Fitting a minibinder to the helical surface of CusR

A surface that mixes exposed hydrocarbon with charged and polar groups poses a chemical problem: a partner must cover the oily parts without stranding polar atoms away from water or pushing like charges together. The site studied here, on the bacterial transcriptional regulatory protein CusR, presented leucines, isoleucines and phenylalanines among arginines and lysines, spread over helices and loops.

Target sequence: MGQGADDYLTKPFDGRELTARIAVLLRRPTVLLPIDVLKVGDIELDAKAHKVTRGGSLVSLLPKEFALLEFFMRNAGQYFPAEKLLAHVWPSESDSTVEALTSCIKRLRQKIDYSGSESVIKNVRGAGYGLFVENQNS

Starting binder sequence: SLEEALRRFVEEYKRTGDIERAAENFLREARRQGIDERYYRRHFGNMLYNILGFGFSPEEAYENTVRAIRANQ

Folding the sequences together gives this model.
């Protein structure tokens, strides 16, 4: 029997159903769930509103760019090979390629990085891509 | 510690297949340890997001979450 149940909540941008399911598991139906609003350094992402700011300024992202950033922010401080990003972030995109991922990361960097600063999205050969935002003052 | 409570969640979930009971037990344990509520809800929520949203195995979701916890220390 061919059922399409294996892709129920892995779309690039719609996390509202997932958030509700997780709220039930957390045994807390409160309106203030910290998993909806993410902060890494001065980047803020509101998964419910699909809104991103860097240093308080609004950043306009396309759906795939948003999904990548959200994934990195939920898993900050570590690297993921391109194949893992394709498998876990864009699984509903049957024709996603490493070239498409690379182009998306380039556009994401152009939108969130400060001019003259090193990109917050690092790439290390053999390890992949990761989000690293400097948040120390000492 | 939060990491130990998360590991116990993964072990229980793998053993029983009952994510709701494992989550309930995790929350009880985190509260018993006196871990700040926003802190354990954030990391446990992100771990659940890895499992249910990104399709990681419970073990991989645990590893991703522990790395994120340590990266913020």
């Amino acid at each position: 029997m061919g059922q399409g149940a294996d892709d129920y909540l892995t779309k690039p941008f719609d996390g509202r159903e997932l958030t509700a399911r997780i709220a039930v598991l957390l045994r807390r139906p409160t309106v203030l769930l910290p998993i909806d609003v993410l902060k890494v350094g001065d980047i803020e992402l509101d998964a419910k509103a699909h809104k991103v700011t860097r240093g308080g300024s609004l950043v306009s992202l396309l759906p795939k760019e948003f999904a990548l950033l959200e994934f990195f922010m939920r898993n900050a401080g570590q690297y993921f090979p391109a194949e893992k990003l394709l498998a876990h972030v864009w699984p509903s995109e049957s024709d996603s390629t490493v070239e498409a991922l690379t182009s998306c990361i380039k556009r994401l960097r152009q939108k969130i990085d400060y001019s003259g600063s090193e990109s917050v999205i690092k790439n290390v050969r053999g390890a992949g891509y990761g989000l690293f935002v400097e948040n120390q003052n000492s | 510690s939060l990491e130990e409570a998360l590991r116990r969640f993964v072990e229980e979930y793998k053993r029983t297949g009952d994510i709701e009971r494992a989550a309930e037990n995790f929350l009880r344990e985190a509260r018993r340890q006196g871990i700040d509520e926003r802190y354990y809800r954030r990391h446990f929520g992100n771990m659940l997001y890895n499992i249910l949203g990104f399709g990681f195995s419970p073990e991989e979701a645990y590893e991703n979450t522990v790395r994120a916890i340590r990266a913020n220390q």

The starting design was a 73-residue minibinder. Its second helix lay against target Leu25, Leu26 and Arg27, its third ran past Leu18, Ile22 and Phe71, and its fourth reached Phe80 and Lys84. All structures and outcomes here came from computation, not from measurement. Each variant was built on the best design so far and compared with it. Substitutions always refer to the binder.

Ala68Thr, in the fourth helix, raised computed binding sharply. The alanine had only grazed target Gln78, whereas threonine formed hydrogen bonds with Gln78 and the backbone of Ala76. A short side chain bearing a hydroxyl seemed well suited to this polar loop, and the variant became the best design so far.

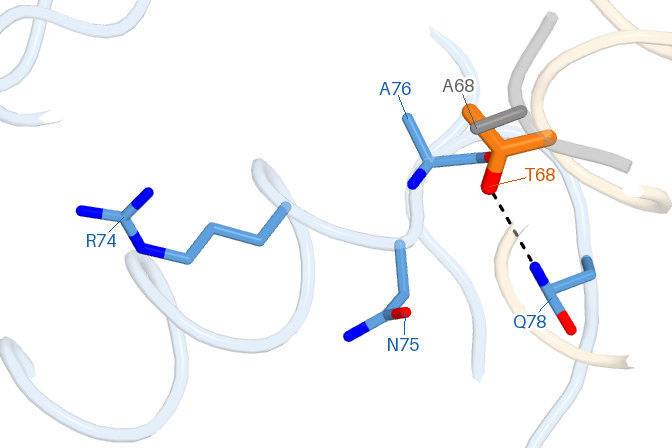
Ala68Thr beside target Ala76 and Gln78, with the old side chain in gray, the new one in orange and target residues in blue. Here and below, any dashes link polar atoms that lie close in one sampled model; a bond that most other predictions lack is treated as absent in the text.

Arg42Gln together with Phe56Thr made the design far less likely to bind, by the model. Binder Arg42 had donated a hydrogen bond to the backbone of target Lys39, but glutamine merely brushed Pro34. In the binder's loop, Phe56 had rested against target Phe71 and His88, while threonine kept only a faint contact with His88. Either loss could have mattered, and neither substitution was kept.

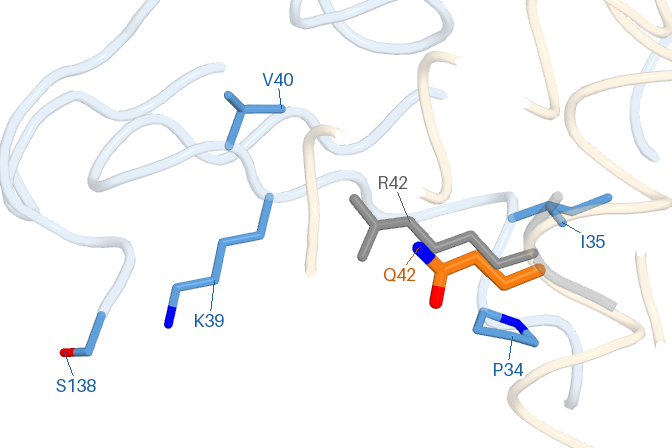
Arg42Gln near target Pro34, Ile35 and Lys39.

With Thr68Val, computed binding went down. Valine has nearly the shape of threonine, with a methyl in place of the hydroxyl. It leaned on target Asn75 but gave up the hydrogen bonds to Ala76 and Gln78, suggesting that the hydroxyl accounted for some of threonine's advantage. Threonine stayed.

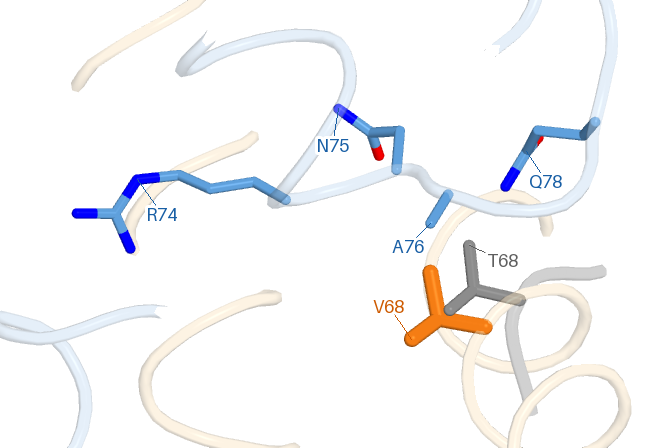
Thr68Val beside target Asn75, Ala76 and Gln78.

Leu52Val, in the third helix, caused a large drop in predicted binding. Leucine had lightly touched target Leu18, Arg21, Ile22 and Leu25. The shorter valine sat more firmly against Leu18 and Ile22, but the binder shifted: its Ile19 and Glu20 left target Leu25, and its Glu24 lost a salt bridge with Arg27. A closer local fit apparently came at the expense of the second helix, so leucine was retained.

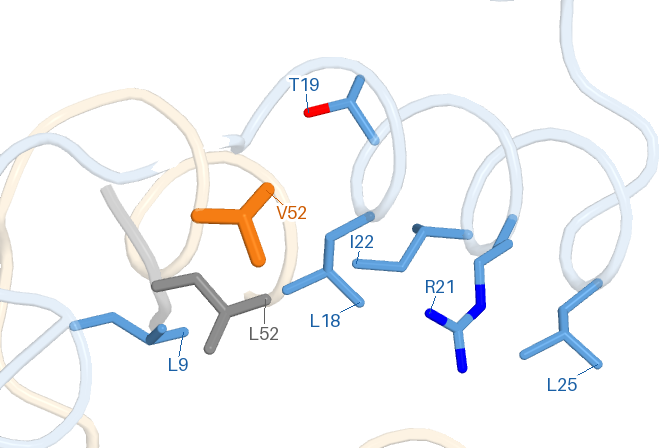
Leu52Val among target Leu18, Arg21, Ile22 and Leu25.

The model judged Gly53Glu much less likely to bind. Glycine had lain just within reach of target Phe13 and Leu18. The variant could not be placed reliably, leaving no new contacts to interpret, but a long, charged side chain probably fitted poorly beside those nonpolar residues. It was discarded.

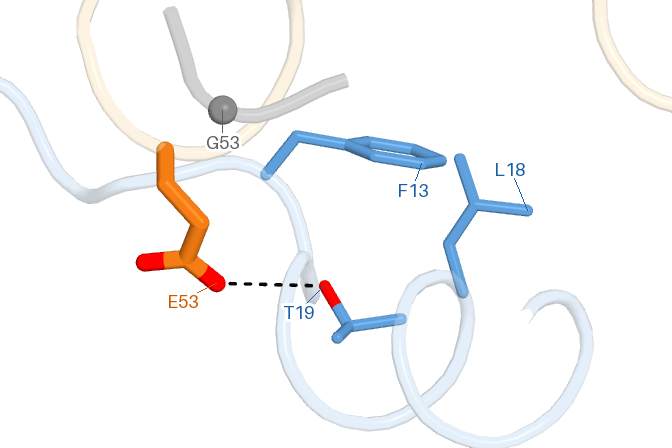
Gly53Glu near target Phe13, Leu18 and Thr19.

Combining Asn46His with Leu52Asn also sent computed binding far down. Binder Asn46 had nestled against target Arg74 and hydrogen-bonded to it, while Leu52 had skimmed the patch around Leu18. Again the model found no trustworthy arrangement. Disturbing the Arg74 contact and putting an amide on an oily surface were both plausible causes, and the pair was dropped.

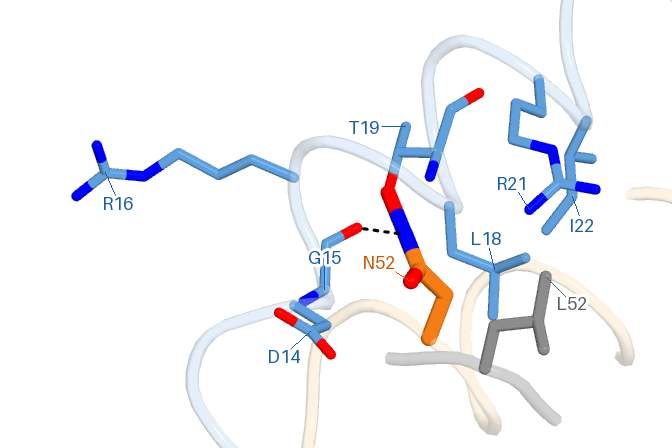
Leu52Asn near target Leu18, Arg21 and Ile22.

Arg41Leu with Phe56Met was more likely to bind, by the model. Binder Arg41 had made a hydrogen bond to the backbone of target Leu26, but held its positive charge close to Arg28. Leucine removed that charge and settled against Leu26 and Pro34, while methionine preserved the contacts of position 56 with Phe71 and His88. Elsewhere, binder Thr68 lost its bond to Ala76. Relief of repulsion may have helped, although neither substitution was tested alone. Both were carried forward.

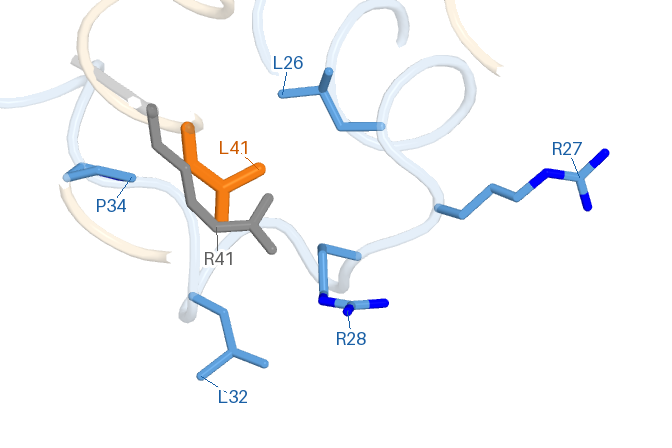
Arg41Leu beside target Leu26, Arg28 and Pro34.

Computed binding went up with Glu20Asp, in the second helix. Glutamate had lain against target Leu25; aspartate kept that contact and added a salt bridge with Arg27. The charge was unchanged, so the shorter side chain presumably positioned its carboxylate better. This became the best design so far.

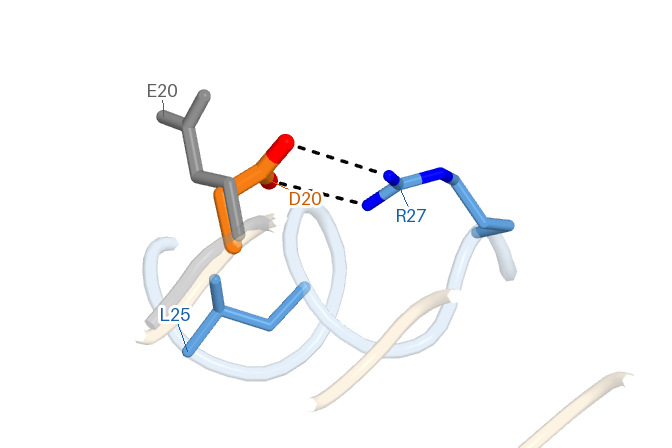
Glu20Asp beside target Leu25 and Arg27.

Gly45Ala lowered predicted binding. Glycine had made glancing contact with target Ile22, Leu26 and Ile35. The added methyl pressed against Ile35, but binder Arg38 lost touch with Pro34, and binder Leu48 with Leu25. Even this small group may have held the third helix away from the surface, and glycine remained.

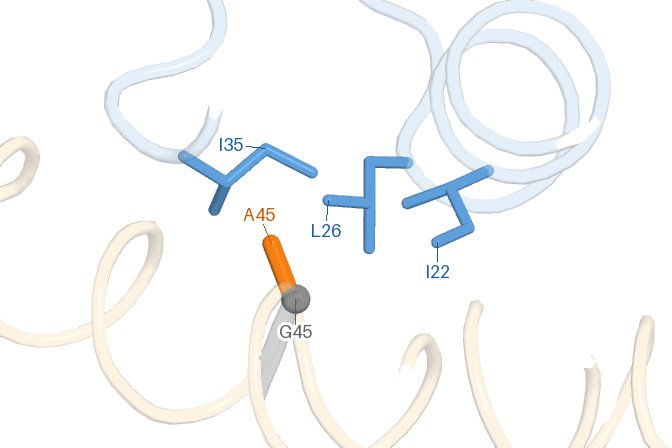
Gly45Ala among target Ile22, Leu26 and Ile35.

Leu27Tyr left the design less likely to bind in the model. The binder's leucine had fitted against target Leu26 and Arg27, and tyrosine exchanged those contacts for a hydrogen bond to Arg28. A bond to a flexible arginine was probably poor compensation for the lost packing. The substitution was set aside.

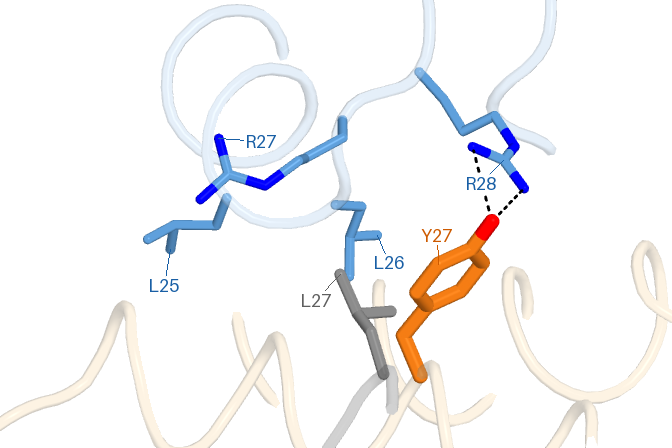
Leu27Tyr near target Leu26, Arg27 and Arg28.

Computed binding also fell with Asn46Tyr. Asparagine had by now formed hydrogen bonds with both the side chain and backbone of target Arg74. The bulky tyrosine lay against Ile35 and Leu38 instead. Those nonpolar contacts did not appear to replace the polar anchor, so asparagine was kept.

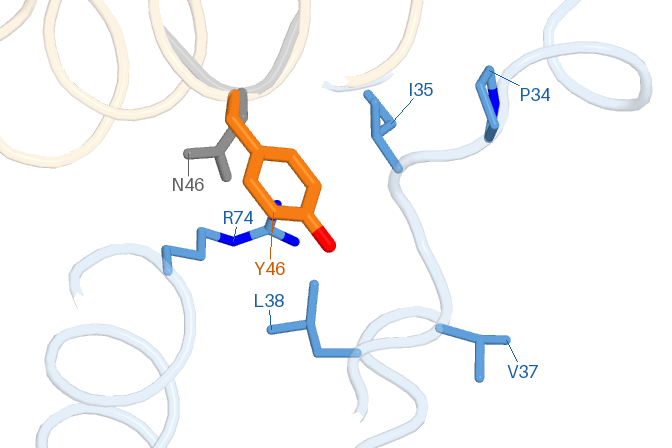
Asn46Tyr with target Ile35, Leu38 and Arg74.

Leu27Gln paired with Phe54Leu reduced predicted binding greatly. Glutamine stayed against target Leu26 and hydrogen-bonded to its backbone and to Arg28, but no longer touched Arg27. Binder Phe54 had contacted target Phe13, Glu70, Phe71 and His88; leucine kept the phenylalanines and a backbone hydrogen bond to His88, but no longer lay against Glu70 or His88. Binder Asn46 also loosened its hold on Arg74. The loss could not be assigned to one substitution, and both were rejected.

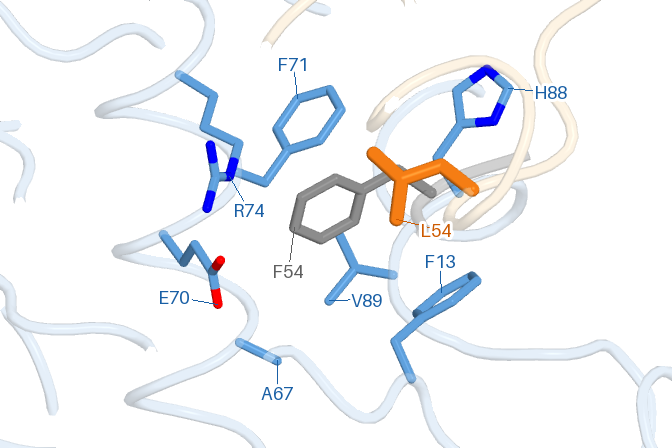
Phe54Leu among target Phe13, Glu70, Phe71 and His88.

By the model, Phe54Tyr made binding more likely. Tyrosine preserved the ring's contacts with target Phe13, Phe71 and His88, along with the backbone hydrogen bond, though it left Glu70. Nearby, binder Tyr49 gained a hydrogen bond to Lys11, and binder Leu52 closed on Arg21. The new hydroxyl had no evident partner, so the benefit may have come from those neighboring adjustments. The substitution joined the best design so far.

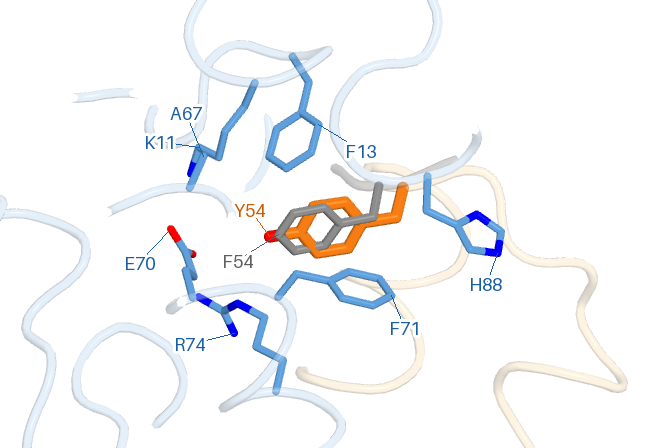
Phe54Tyr near target Lys11, Phe13, Phe71 and His88.

Ile19Val with Leu41Lys brought computed binding down steeply. Valine touched target Leu25, as isoleucine had. Lysine kept the contact with Leu26 and bonded to its backbone, but lost leucine's contacts with Arg28 and Pro34. Returning a positive charge to this arginine-rich edge was a plausible cause, though the smaller valine may have contributed. Neither was adopted.

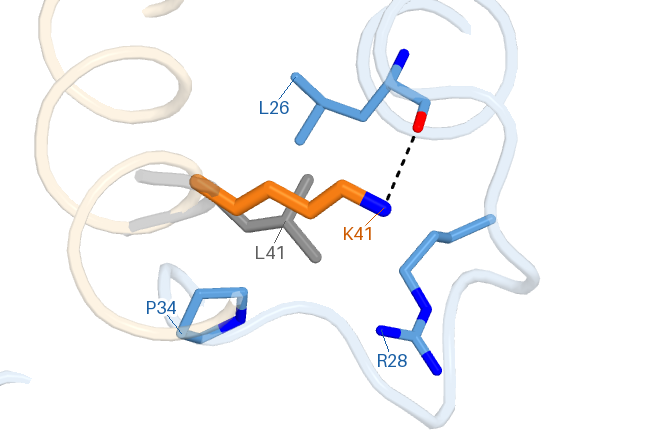
Leu41Lys beside target Leu26, Arg28 and Pro34.

Arg38Leu, in the third helix, was predicted to be less likely to bind. Both arginine and leucine rested on target Pro34, so the contacts did not explain the decline. Arginine stayed in place.

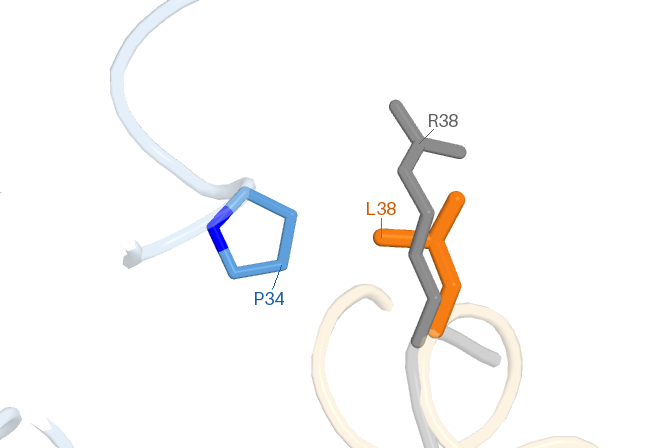
Arg38Leu beside target Pro34.

For Leu52Tyr, computed binding went far down. Leucine had touched target Leu18 and Arg21, whereas tyrosine kept only Leu18. Binder Tyr54 gained a bond to the backbone of Phe71, but binder Asp20 left Leu25 and binder Tyr49 lost its bond to Lys11. Given the results with valine and asparagine, the position seemed to need leucine's particular size and nonpolar shape, and leucine was retained.

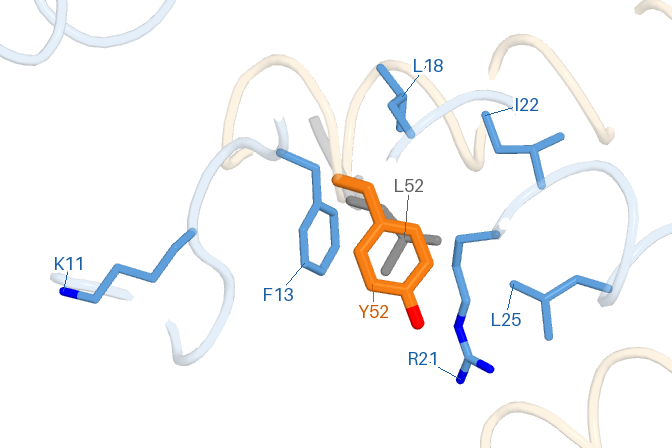
Leu52Tyr near target Leu18, Arg21 and Leu25.

The best design overall carried Glu20Asp, Arg41Leu, Phe54Tyr, Phe56Met and Ala68Thr. By the model it was far more likely to bind than the starting design, and its interface was predicted with confidence.

Final binder sequence: SLEEALRRFVEEYKRTGDIDRAAENFLREARRQGIDERYYLRHFGNMLYNILGYGMSPEEAYENTVRTIRANQ

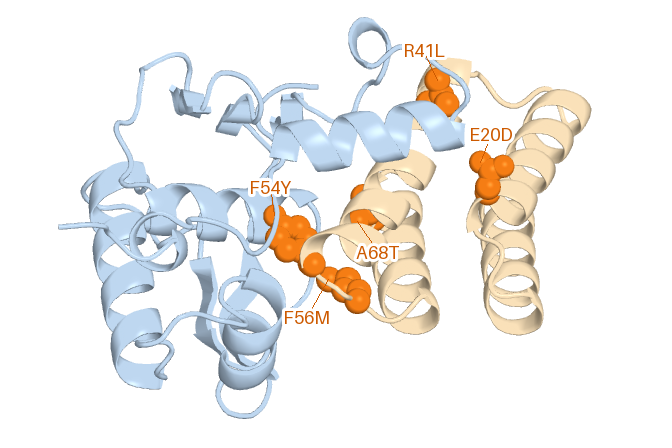
The final complex, with the target in pale blue, the binder in pale orange and side chains that differ from the start as orange spheres.

The predictions favored a closely fitted nonpolar core. Binder Ile19, Leu27, Phe44, Leu48, Tyr49 and Leu52 covered the strip formed by target Leu18, Ile22, Leu25 and Leu26, with leucine preferred at 27 and 52 and glycine at 45 and 53. Around target Phe71 and His88, the model favored an aromatic ring at binder position 54, best as tyrosine, and accepted methionine or phenylalanine at 56.

At the rim, the predictions favored aspartate at binder position 20 to meet target Arg27, asparagine at 46 to hold Arg74, and arginine at 38. Leucine at 41 appeared preferable to a positive charge near Arg28, though it was only tested in pairs. Threonine was the preferred residue at 68, although its early hydrogen bonds were not evident in the final interface. The changes to avoid, by the model, were adding bulk or charge at the two glycines, reshaping Leu52, and trading a well-matched contact for one of a different chemical kind.